Client: The target is a MarR family transcriptional regulator from Dyadobacter: MKKDSILTVFFSAIEKDQRLGISHIGLCVTLICLWEKQGFKGPVDAFGKEIMRLSRIASTATYQKLLRQLVQYGYIRYLPSYYKGKASKIFLYLKPSEERGD

The starting minibinder is: MSERELEEYLEAIRRAFRKAKEQAVGLADFLSNVLDPFVFLLASDPNLTEESKERILEFLRELLGKEYGEEEREEIEEYLRIVEKKLQRAIERQ

Which part of the target is the site?

Consultant: A mostly helical surface. It includes the target's nonpolar L7, F11, I14, I22, I25, V29, C33 and L54, along with G26, S55 and the charged E15, E36, K37 and R56. Every structure and binding outcome here is computed, and none is measured. The starting binder has no reliable pose on the target.

Client: Determine whether binding rises after A12->V/D36->R/S44->W in the binder.

Consultant: No, it is predicted to fall. These mutations add bulk in helices 1 and 2 and reverse a charge. Neither version docks convincingly, so contacts cannot explain the loss. The starting design remains the parent sequence, the best so far, on which the next step builds.

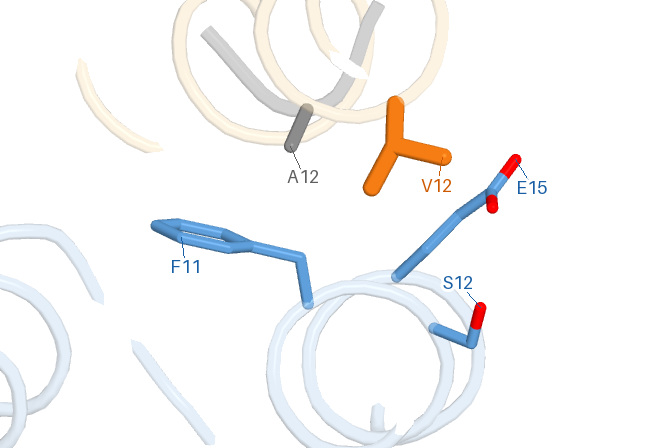
A12->V near target F11, S12 and E15, with the old binder laid onto the new pose and the old side chain gray, the new one orange and the target's residues blue. Throughout, dashed lines are the polar contacts of just the one model drawn; only those that persist from model to model count as bonds in the text.

Client: Will the target be bound less tightly after A12->F/V25->L/N33->F?

Consultant: Yes, less tightly, the prediction says. Larger hydrophobic side chains in helix 1, the following loop and helix 2 still give no dependable pose. No single mutation can be blamed, and all are dropped.

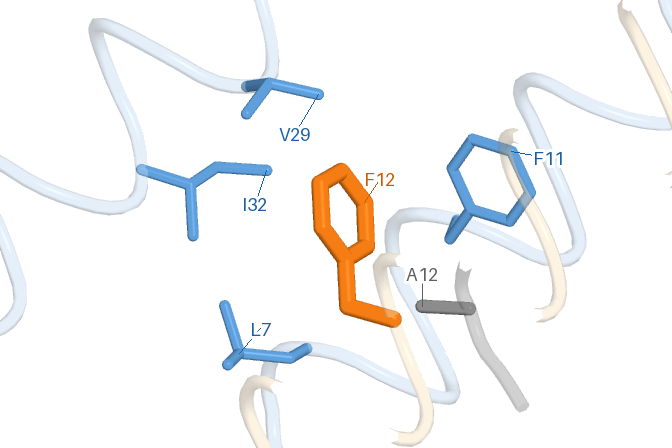
A12->F with target L7, F11, V29 and I32.

Client: Does L41->K reduce binding to the target?

Consultant: No, predicted binding holds. A charge replaces a hydrophobic side chain in helix 2, but placement is uncertain before and after, so we learn little about the position. The parent sequence keeps L41.

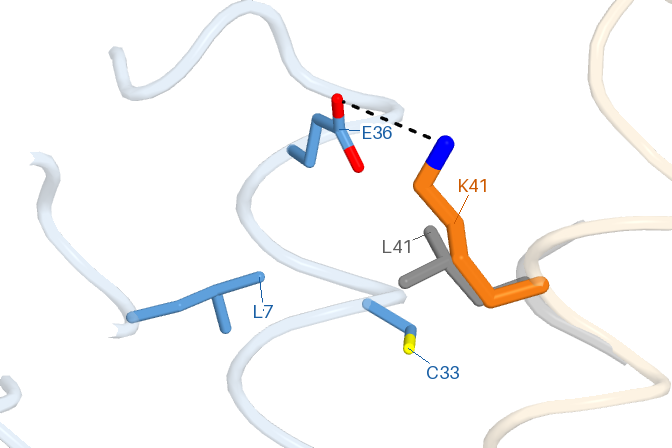
L41->K with target L7, C33 and E36.

Client: Determine whether binding rises after V34->A.

Consultant: Yes, it rises in the prediction, and a credible pose appears. The new A34 in helix 2 rests against the target's I22. Alanine may let the helix settle closer than branched valine allows. This becomes the parent sequence.

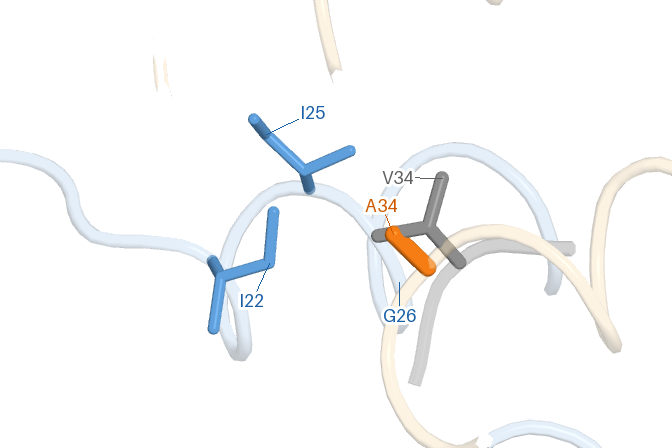
V34->A with target I22, I25 and G26.

Client: Will the target be bound less tightly after A20->H/P37->N?

Consultant: Yes, far less tightly, as modelled. In the parent sequence, A20 in helix 1 grazes the target's I22, while P37 in helix 2 lies against the target's G26 and V29. With the mutations, the pose becomes unreliable. Histidine could crowd the interface, or asparagine could suit that patch poorly, but the pair cannot be separated. Neither is kept.

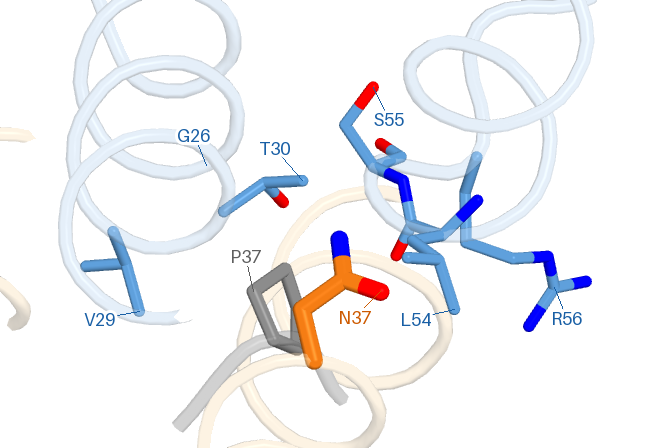
P37->N laid onto the earlier design's pose, near target G26, V29 and S55.

Client: Does R15->V/F38->V reduce binding to the target?

Consultant: Yes, predicted binding drops sharply. R15 in helix 1 lies along the target's F11 and S12 and forms a salt bridge with its E15. F38 in helix 2 contacts the target's F11 and V29. Valine has neither the charge of one nor the reach of the other, which may be why no trustworthy pose survives. Both original residues stay.

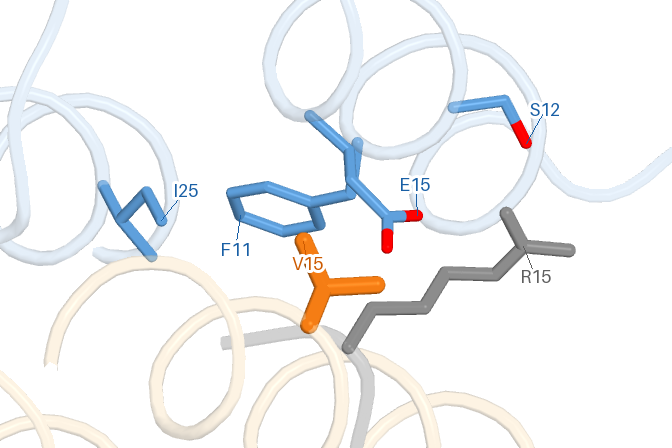
R15->V with target F11, S12, E15 and I25.

Client: Determine whether binding rises after L41->Y.

Consultant: No, the computed binding falls. L41 touches the target's C33, and with tyrosine the binder has no clear placement. The larger, more polar side chain may not fit these surroundings, so leucine stays.

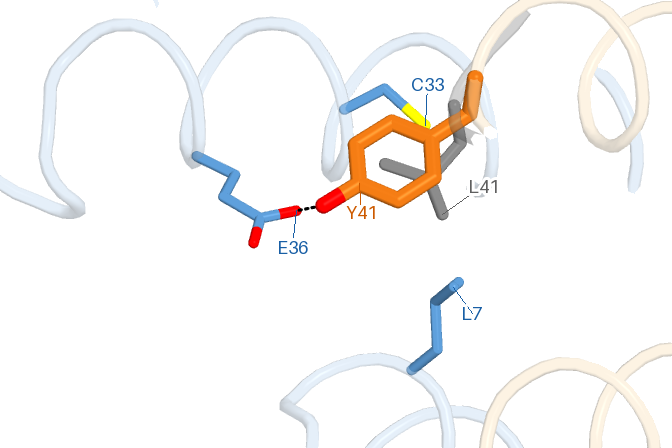
L41->Y with target L7, C33 and E36.

Client: Will the target be bound less tightly after K21->R?

Consultant: Yes, it is expected to be bound much less tightly, and the pose is lost. K21 in helix 1 has no consistent contact with the target and arginine preserves its charge, so the contacts offer no explanation. The mutation is discarded.

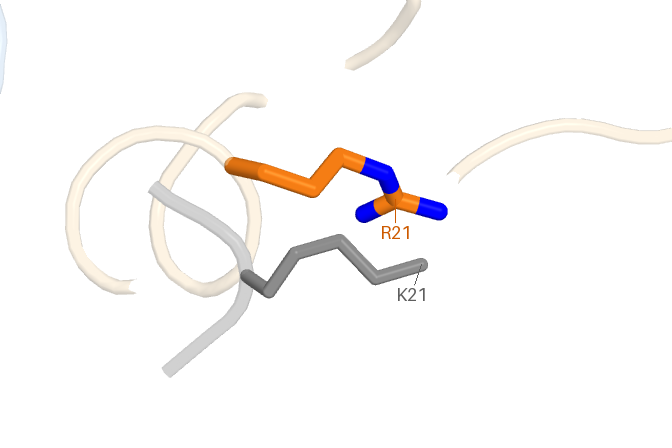
K21->R laid onto the earlier design's pose, with no target residue close enough to draw.

Client: Does V25->I/P37->G/F38->I reduce binding to the target?

Consultant: Yes, the model shows a large reduction. The binder's loop residue V25 meets the target's I22, while P37 and F38 cover its G26, V29 and F11. The variant no longer docks reliably. Removing both rings plausibly strips away nonpolar packing, although the loop mutation could also contribute. The parent sequence is unchanged.

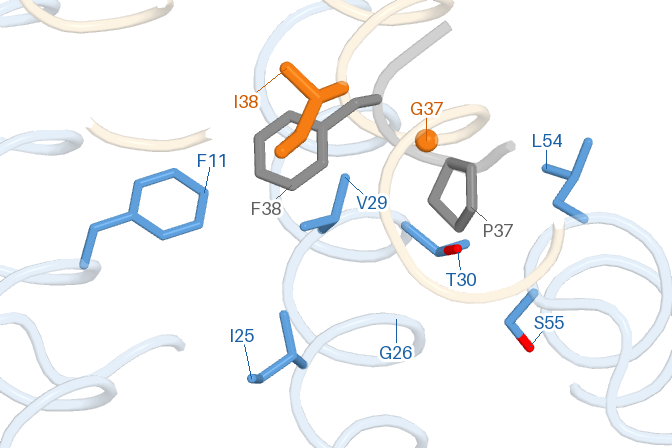
P37->G/F38->I with target F11, I25, G26 and V29.

Client: Determine whether binding rises after K19->E.

Consultant: No, it is predicted to fall steeply. K19 in helix 1 hydrogen bonds to the backbone of the target's I14, D17 and L20, and lies against its I14, L20 and I25. Lysine can donate hydrogen bonds to backbone carbonyls from the end of a long nonpolar stem. Glutamate is shorter and cannot donate them, which probably explains why the pose dissolves. K19 stays.

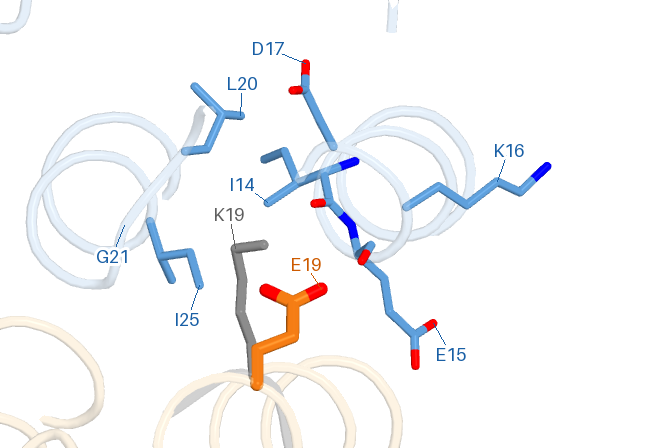
K19->E laid onto the earlier design's pose, near target I14, D17, L20 and I25.

Client: Will the target be bound less tightly after F38->Q?

Consultant: Yes, far less tightly in the prediction, with no convincing pose. This time position 38 changes alone. A polar amide is probably a poor substitute for an aromatic ring against the target's F11 and V29, which also fits the losses in the steps containing valine or isoleucine here. F38 is retained.

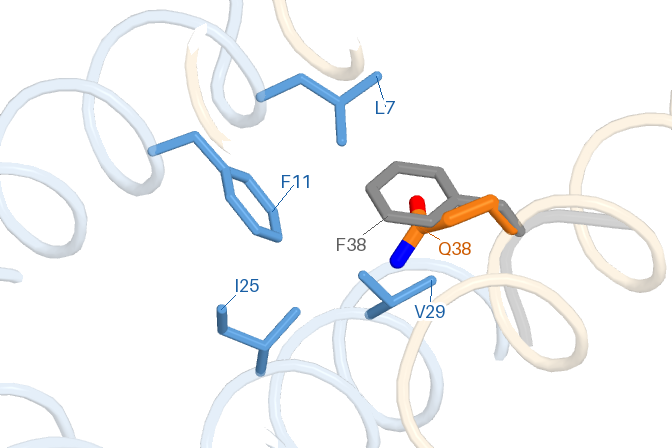
F38->Q laid onto the earlier design's pose, near target L7, F11, I25 and V29.

Client: Does Y9->V/E22->R/D29->A reduce binding to the target?

Consultant: No, it greatly increases predicted binding. In helix 1, V9 keeps the tyrosine's contact with the target's L7 but gives up its hydrogen bond to the target's E36. The binder's R22 only brushes the target's E15, where E22 had no lasting contact, and position 29 in helix 2 has none either way.

Elsewhere, binder N33 and S44 gain hydrogen bonds to target S23 and K37 respectively, and P37 reaches target S55. Binder D45 loses its close approach to the like-charged target E36, though K19 stops packing against target I14. The gain may reflect a resettled interface, with no one mutation identifiable as the cause. All three enter the parent sequence.

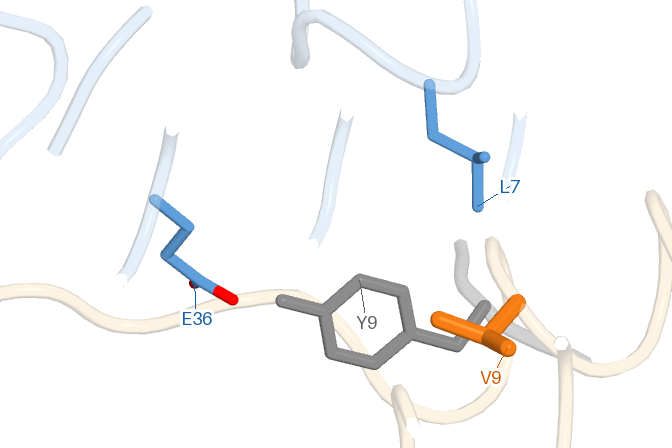
Y9->V with target L7 and E36.

Client: Determine whether binding rises after S32->D/P37->Q/N47->G.

Consultant: No, it stays about flat in the model. In helix 2, S32 skims the target's S55 and R56, whereas D32 forms a salt bridge with R56. Q37 keeps proline's contacts and adds a hydrogen bond to the target's S55 backbone, so proline is not indispensable in this setting. Loop position 47 stays out of contact.

Binder N33 trades its bond to target S23 for a backbone bond with target G26, S44 loses its bond, and D45 again nears target E36. Gains and losses may cancel, and the mutations are not carried forward.

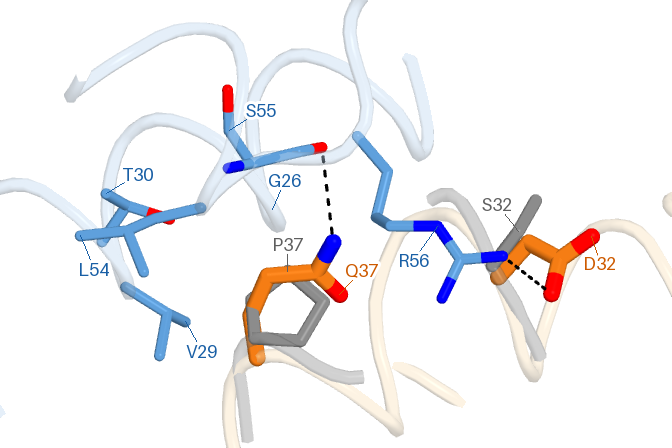
P37->Q/S32->D with target G26, V29, S55 and R56.

Client: Will the target be bound less tightly after S32->H/L41->Y?

Consultant: No, it is predicted to be bound more tightly. H32 grazes the target's S55 and R56 much as serine does. Y41 keeps leucine's contacts with the target's L7 and C33, loses V29 and adds a hydrogen bond to E36. Binder D36 also comes against target R56, while S44 loses its bond to target K37. Both mutations are kept.

L41->Y alone lowers predicted binding in the earlier parent sequence, where the binder's Y9 already bonds to target E36. Perhaps Y9->V frees that partner, but the other differences, including H32, leave this unproven.

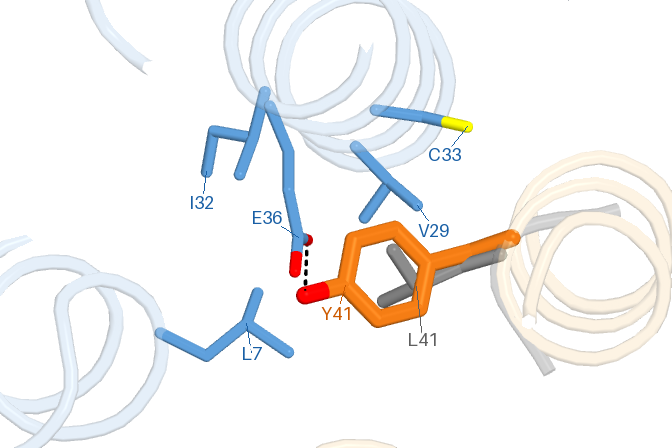
L41->Y with target L7, V29, C33 and E36.

Client: Does S52->N/E72->H reduce binding to the target?

Consultant: No, computed binding holds. These positions in helices 3 and 4 make no steady contact before or after. Binder F30 gains contact with target I22 as A20 loses it, and H32 packs against target R56 and bonds to its backbone. These shifts bring no clear advantage, so the parent sequence stands.

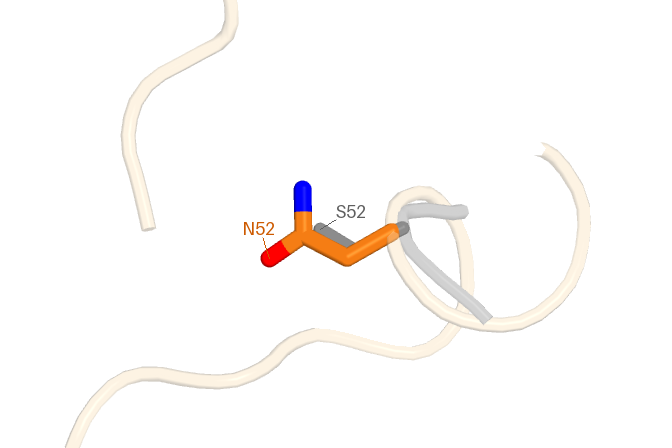
S52->N, with no target residue close enough to draw.

Client: Determine whether binding rises after R4->E/L35->G.

Consultant: Yes, it is expected to rise. Neither position, in helix 1 or helix 2, touches the target consistently before or after, so the effect is presumably indirect. Binder R18 gains a salt bridge with target E15, R15 packs against target S12 and K19 regains target I14, while A20 leaves target I22. Both mutations are kept.

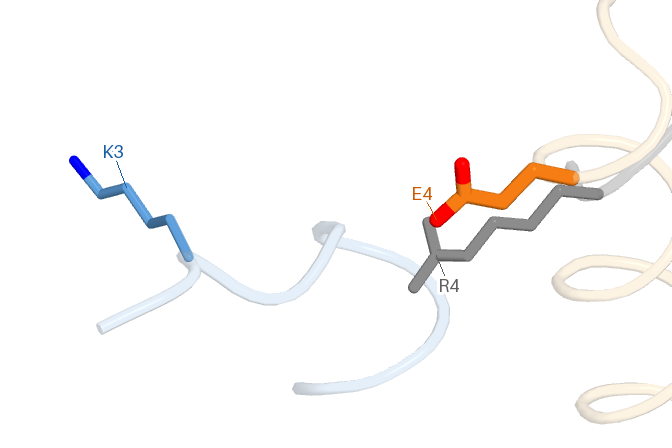
R4->E with target K3.

Client: Which design comes out best overall?

Consultant: That one, carrying R4->E/Y9->V/E22->R/D29->A/S32->H/V34->A/L35->G/L41->Y. It has a confident modelled interface and far better predicted binding than the start: MSEEELEEVLEAIRRAFRKAKRQAVGLAAFLHNAGDPFVFYLASDPNLTEESKERILEFLRELLGKEYGEEEREEIEEYLRIVEKKLQRAIERQ

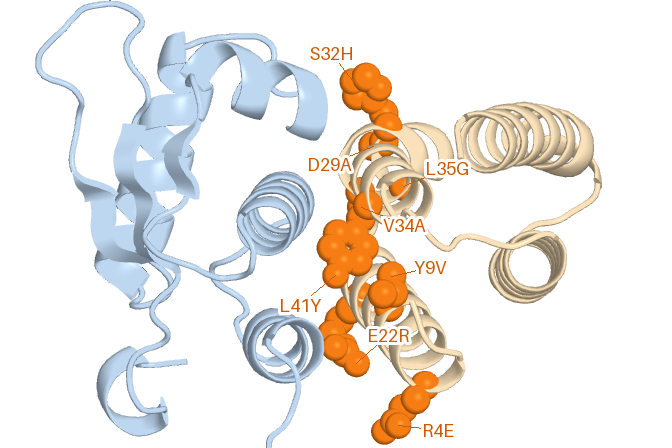
The final complex, with the target pale blue, the binder pale orange and side chains that differ from the start as orange spheres.

Client: What does this target want from a binder?

Consultant: The predictions favor a nonpolar core with polar anchors around it. The best single-mutation evidence supports a small A34 against target I22, an aromatic F38 against target F11 and V29, and K19 reaching the target backbone at I14, D17 and L20.

The modelled interface also places the binder's V25, F30 and N33 around target I22, P37 over target G26 and V29, and F40 against target C33, K37 and L54. At the edges, positive R15 and R18 pair with target E15, and negative D36 pairs with target R56. Y41 bonds to target E36, and appears in an improved design only alongside V9 and H32.

The predictions argue against valine at binder position 34, an acid at 19 and a polar or smaller replacement at 38. They also disfavor arginine at 21, for no visible reason. Extra hydrophobic bulk or another salt bridge does not ensure a predicted gain, and a mutation's value may depend on the residues around it.